# A minibinder for a bacterial cobalamin-dependent protein

Let's begin with a tryptophan. It sits on a loop of our target, a bacterial cobalamin-dependent protein, in a site made largely of loops, where hydrophobic side chains mingle with charged ones.

Here is the target: MTDINDGPAVNGGRHPPAGDRRPRVLLTKIGLDGHDRGSRIVATWLRDAGMEVIYTGPWQAIADVVTLATDEDVDLIGISSLATDHRLVPRLMQALADAGLGEVPVVVGGIVPPEDEQELLRGGVARVFHPGASRTAVVDDVTALLRDAAASGPGHDPLSAA

And here is our starting minibinder, 70 residues long: PPAGLSDADPEELTRYKMRIIDRFLRQGYDRGVIREMVDNVRDWRRRLPFSEELKRDIDEHLARSDRALA

Every structure and binding outcome I describe is computed; none has been measured.

The binder meets the target with an N-terminal loop and two helices. Each candidate makes a mutation in the best design so far, which I call the parent, and only an improvement is carried forward.

## Helix 2 and the target's loop leucines

We start with M37Y, in helix 2, where the methionine rests against target L82. If tested, this candidate is predicted to come out far behind the parent. It yields no reliable bound structure, so we have no contacts to inspect. Perhaps a rigid ring cannot fit where a flexible chain does.

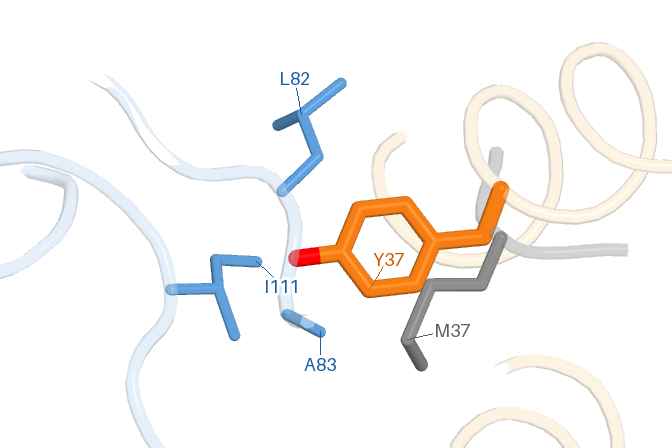
M37Y, with the old side chain in gray, the new one in orange, and target L82, A83 and I111 in blue. Only one of the repeated predictions is pictured each time, with dashes for its possible hydrogen bonds; the text counts only contacts that most of the models share.

M37W replaces that same methionine beside target L82. Its predicted binding is judged worse than the parent's. The tryptophan reaches target L82, A83 and I111, but binder V33 loses target I111, and binder E36 and N40 lose target L82. I infer that the ring makes room for itself at its neighbors' expense.

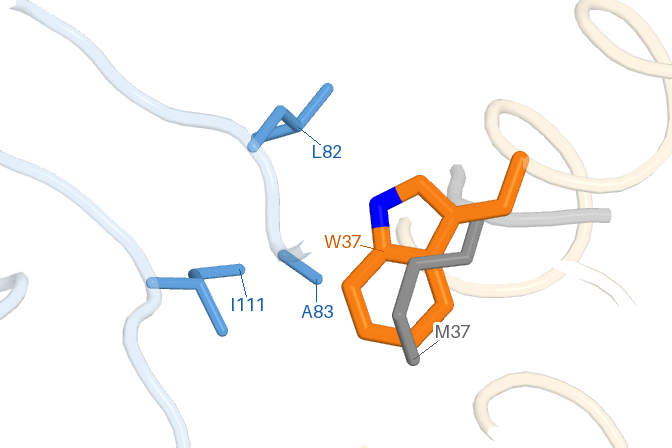
M37W, with target L82, A83 and I111.

Farther along comes W44F. This tryptophan touches target L32, D33 and W59, and hydrogen-bonds to the backbone of that leucine. My guess, going by the prediction, is that binding stays about the same. Phenylalanine keeps only the packing against target L32 and D33, which suggests the hydrogen bond is dispensable. The starting design remains our parent.

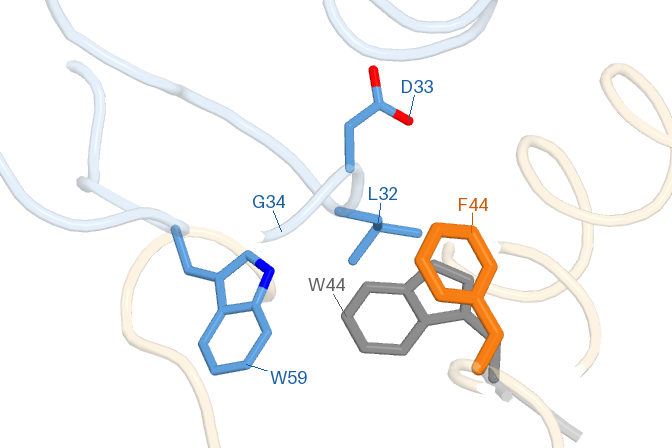
W44F, with target L32, D33, G34 and W59.

## The N-terminal loop and the start of helix 1

Now take P2I, where the binder's proline lies against target W59. It would seem that this leaves predicted affinity higher. Isoleucine touches the same tryptophan, so the contacts alone don't explain the gain; it may cover the ring better, or free the backbone to settle. P2I goes into the parent.

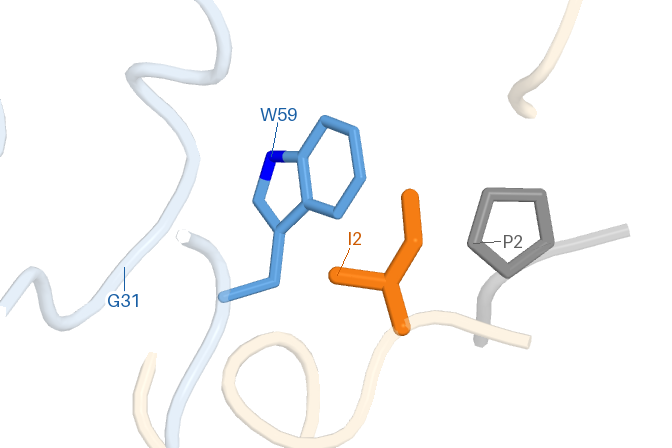
P2I, with target G31 and W59.

D7A changes an aspartate that touches target I62 and hydrogen-bonds to its backbone, while its own backbone bonds to target R91. The computed binding outlook is strongly negative. Alanine holds no lasting contact, and binder I2 and G4 both let go of target W59. In this parent, the aspartate probably helps position the whole loop.

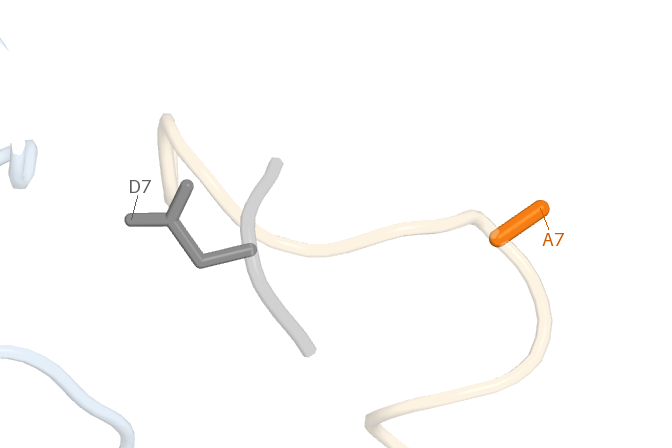
D7A, with the old binder laid onto the new pose and no target residue near enough to draw.

With I2L, we revisit the isoleucine on target W59. Seemingly, predicted affinity is about the same as the parent's. Leucine meets that tryptophan too, and binder L13 picks up target R87. Either branched hydrophobic side chain appears to serve, and we keep isoleucine.

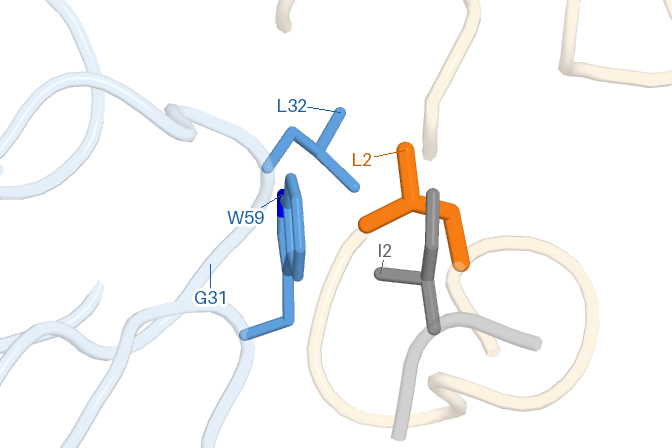
I2L, with target G31, L32 and W59.

## The face of helix 1 and the edges of the site

I20F takes us to helix 1, where isoleucine nestles against target A83 and P113. In a test, we would expect this candidate to finish far behind the parent. Phenylalanine keeps the proline contact but loses the alanine. Its long, flat ring probably cannot sit against both of these small side chains.

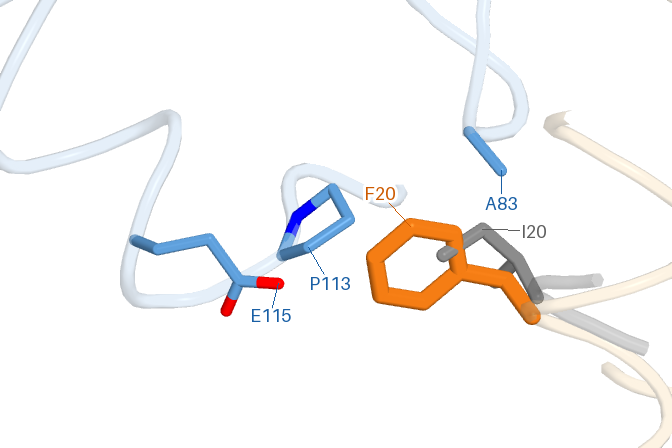
I20F, with target A83, P113 and E115.

A turn away is Y16Q. The tyrosine lies along target R87 and hydrogen-bonds to target D116. Compared with the parent's, modelled binding is judged far worse. Glutamine touches the arginine and hydrogen-bonds to it, but the link to the aspartate is gone, and binder L13 loses target T84. Tyrosine likely suits this spot by offering both a broad ring and a far-reaching hydroxyl.

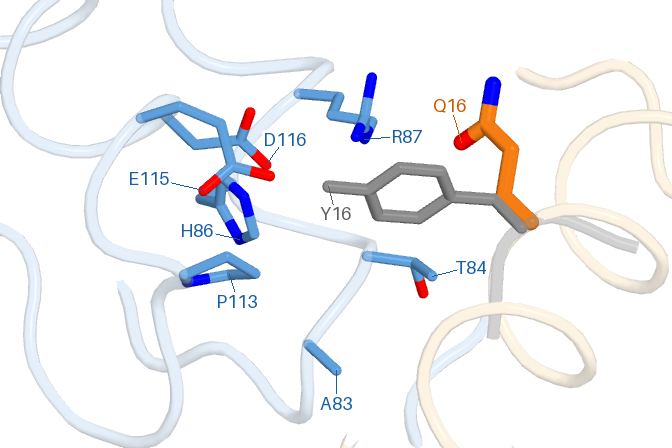
Y16Q, with target residues including T84, R87 and D116.

D43R reverses a charge on helix 2, at a position with no persistent target contact. My reading of the prediction is that it weakens binding. Arginine finds no partner either, although binder L13 gains target R87. The contacts don't account for this loss.

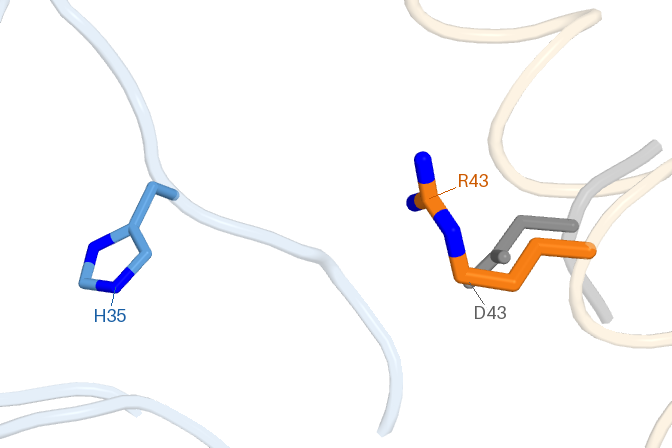
D43R, with target H35.

Back in the loop, A3M lengthens an alanine that only grazes target W59, A61 and D64. This would seem to leave computed affinity lower. Methionine does meet target W59 and Q60, and binder A8 gains target L88, but binder G4 loses its backbone hydrogen bond to target W59. Possibly the bulk pushes the loop into a less favorable position.

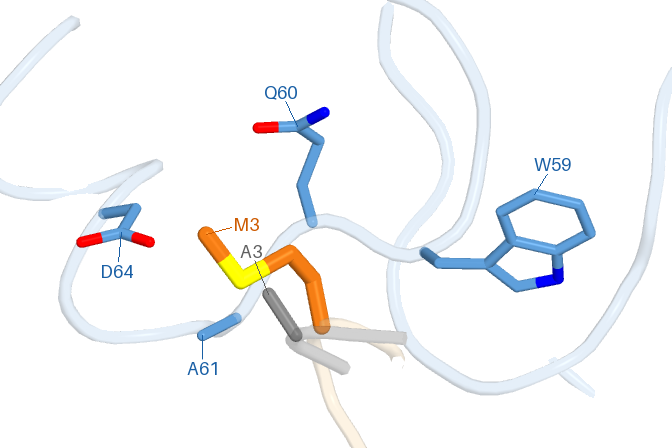
A3M, with target W59, Q60, A61 and D64.

I20V trims a carbon from the isoleucine against target A83 and P113. Here the predicted outlook for binding is negative. Valine retains both partners, and binder A8 gains target L88. I suspect the shorter side chain simply fills the space less completely.

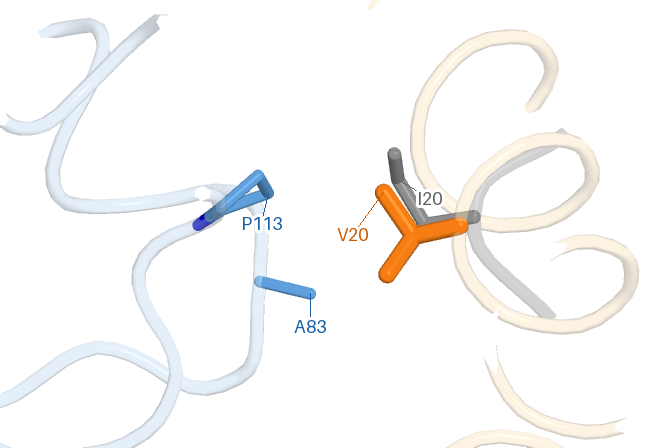
I20V, with target A83 and P113.

What about I20L, which keeps the size of that isoleucine on target A83 and P113 but moves its branch? Apparently, modelled affinity is far lower than the parent's. Leucine touches both partners, while target T84 trades binder L13 for binder Y16. Taken with phenylalanine and valine, this suggests that both size and branching matter here.

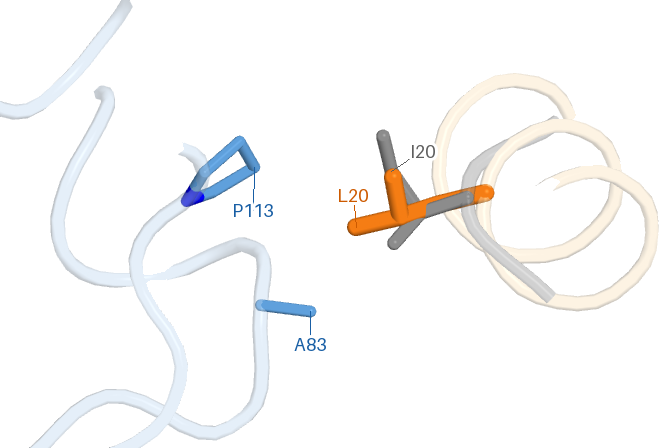
I20L, with target A83 and P113.

R23S replaces an arginine that forms a salt bridge with target E115. If tested, it should, by prediction, trail the parent. Serine makes no stable contact. Short and uncharged, it presumably cannot stand in for a long, positive side chain reaching out to the glutamate.

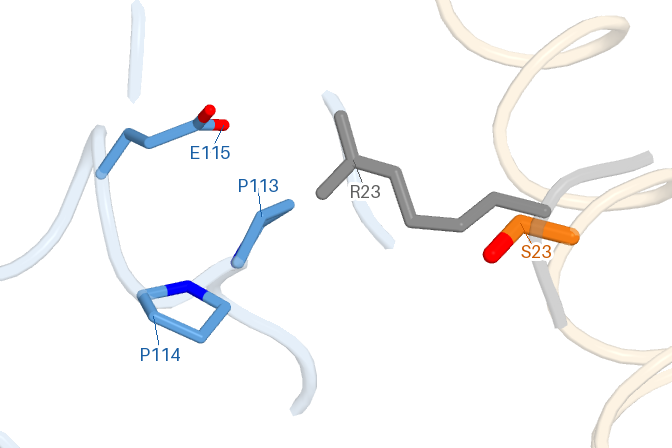
R23S, with target P113, P114 and E115.

## Around target L32 and I111

We return to helix 2 for W44L. In this parent, the tryptophan leans on target L32 and hydrogen-bonds to its backbone. The candidate's computed binding is judged better. Leucine still touches that residue, and binder N40 leaves target L82 to bond to the target L32 backbone. Binder E36 gains a salt bridge with target R37, and binder K17 reaches target A83. Since phenylalanine made little difference earlier, a smaller, nonaromatic side chain may be what lets the helix settle. W44L joins P2I in the parent.

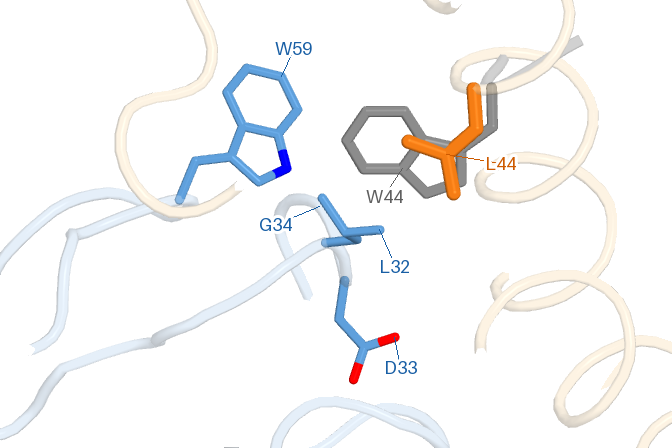
W44L, with target L32, D33, G34 and W59.

V33I adds a carbon to the valine touching target I111. I would guess from the prediction that binding is essentially unchanged. Isoleucine keeps that contact and reaches target P131, but binder Y29 loses target I111. Gain and loss may cancel, and valine stays.

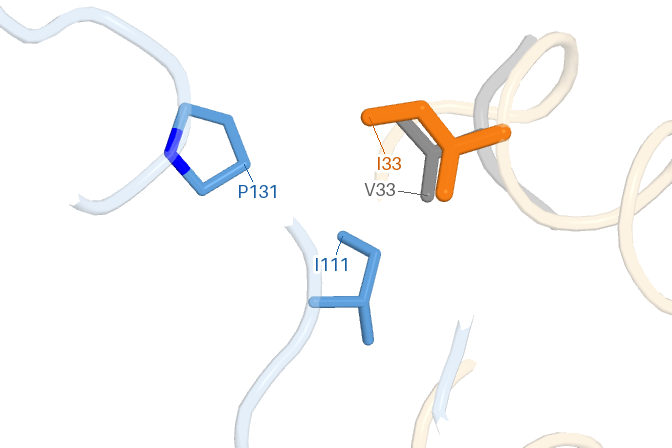
V33I, with target I111 and P131.

P10S sits early in helix 1, where proline only brushes target L32. It would seem to leave predicted affinity higher. Serine hardly touches that leucine either, but the loop's contacts change. Binder I2 gains target L32, and binder A3 gains target G31 and W59. Meanwhile, binder G4 loses its backbone bond to target W59, and binder D7 leaves target I62. Removing proline's constraint may allow the loop a better arrangement. We carry P10S forward.

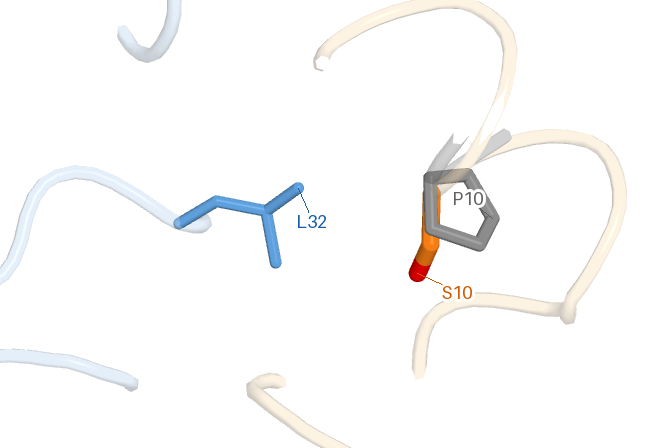
P10S, with target L32.

## Where both helices meet target L82 and I111

K17N alters a lysine that salt-bridges to target D33, hydrogen-bonds to the backbone of target L82 and touches target T84. Seemingly, its expected affinity is lower than the parent's. Asparagine touches the threonine and hydrogen-bonds to it, and binder M37 gains target A83, but the lysine's other links vanish. They probably require its length and charge.

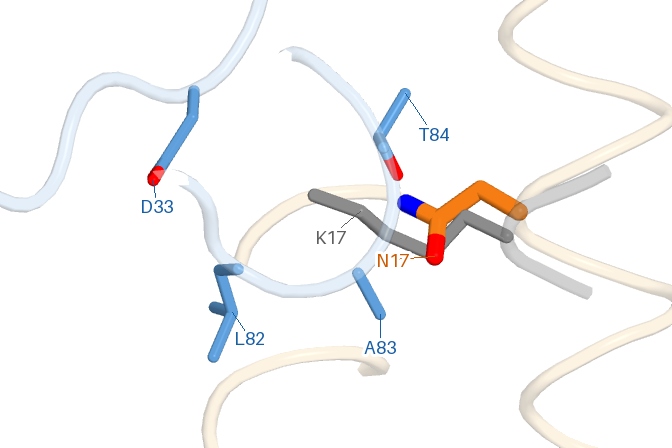
K17N, with target D33, L82, A83 and T84.

F24N puts a small polar residue in place of the phenylalanine on target I111. If tested, it is predicted to come out about level with the parent. Asparagine scarcely reaches the isoleucine. The ring may be redundant because binder Y29 and V33 also cover that residue. We retain phenylalanine.

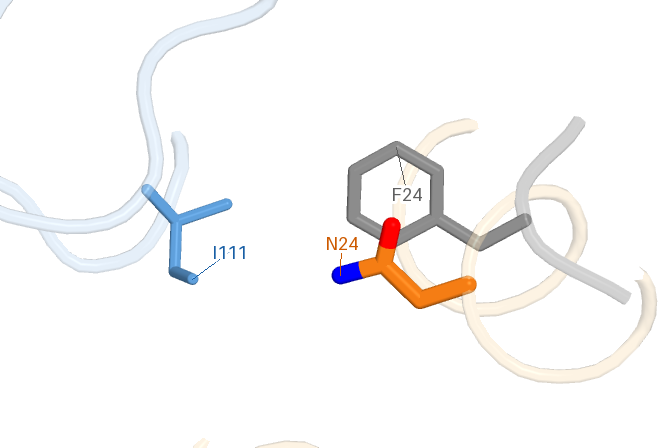
F24N, with target I111.

E36K reverses the charge of a glutamate that pairs with target R37 and rests on target L82. Its predicted binding is judged roughly equivalent to the parent's. Lysine loses the salt bridge and only skims the leucine. Perhaps that bridge gives little once the cost of shedding water is paid. The parent stays as it is.

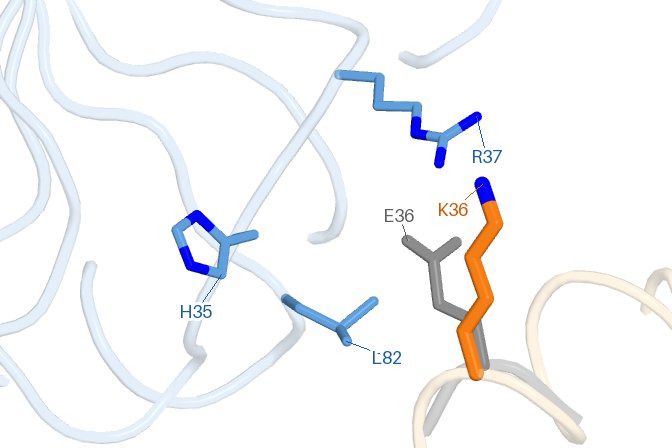
E36K, with target H35, R37 and L82.

## The interface as a whole

Our best design is P2I/P10S/W44L, predicted to bind far better than the start, with a confidently modelled interface.

Its sequence is: PIAGLSDADSEELTRYKMRIIDRFLRQGYDRGVIREMVDNVRDLRRRLPFSEELKRDIDEHLARSDRALA

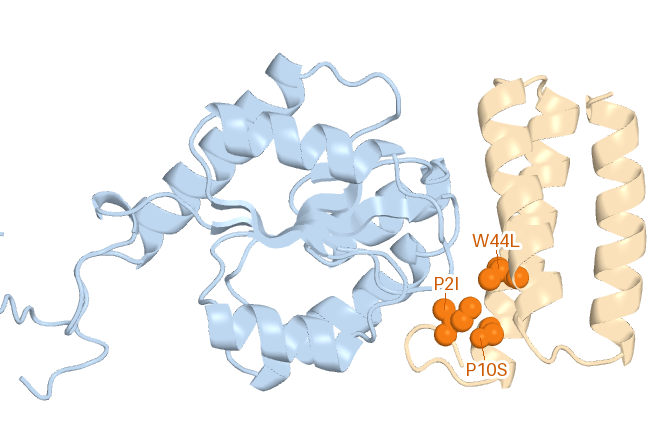
The whole final complex, with the target in pale blue, the binder in pale orange, and the side chains of P2I/P10S/W44L as orange spheres.

So what does this target want? Along binder helix 1, the predictions favor specific side chains: Y16 spanning target R87 and D116, K17 reaching target D33 and the L82 backbone, I20 fitted against target A83 and P113, and R23 paired with target E115. Binder L13 also lies against the target, though no candidate tests it.

Around target W59 and L32, they favor aliphatic side chains, with isoleucine or leucine at binder position 2 and leucine at 44. They also prefer alanine to methionine at 3, and serine to proline at 10. Binder D7 matters while position 10 is proline, and is untested after the loop rearranges. Binder positions 24, 33 and 36 tolerate the mutations tried, so a visible contact is not always a needed one.

What the predictions advise against is aromatic bulk in place of binder M37, a change of size or branching at I20, shorter polar replacements for Y16, K17 or R23, and, for reasons the contacts leave open, arginine at position 43.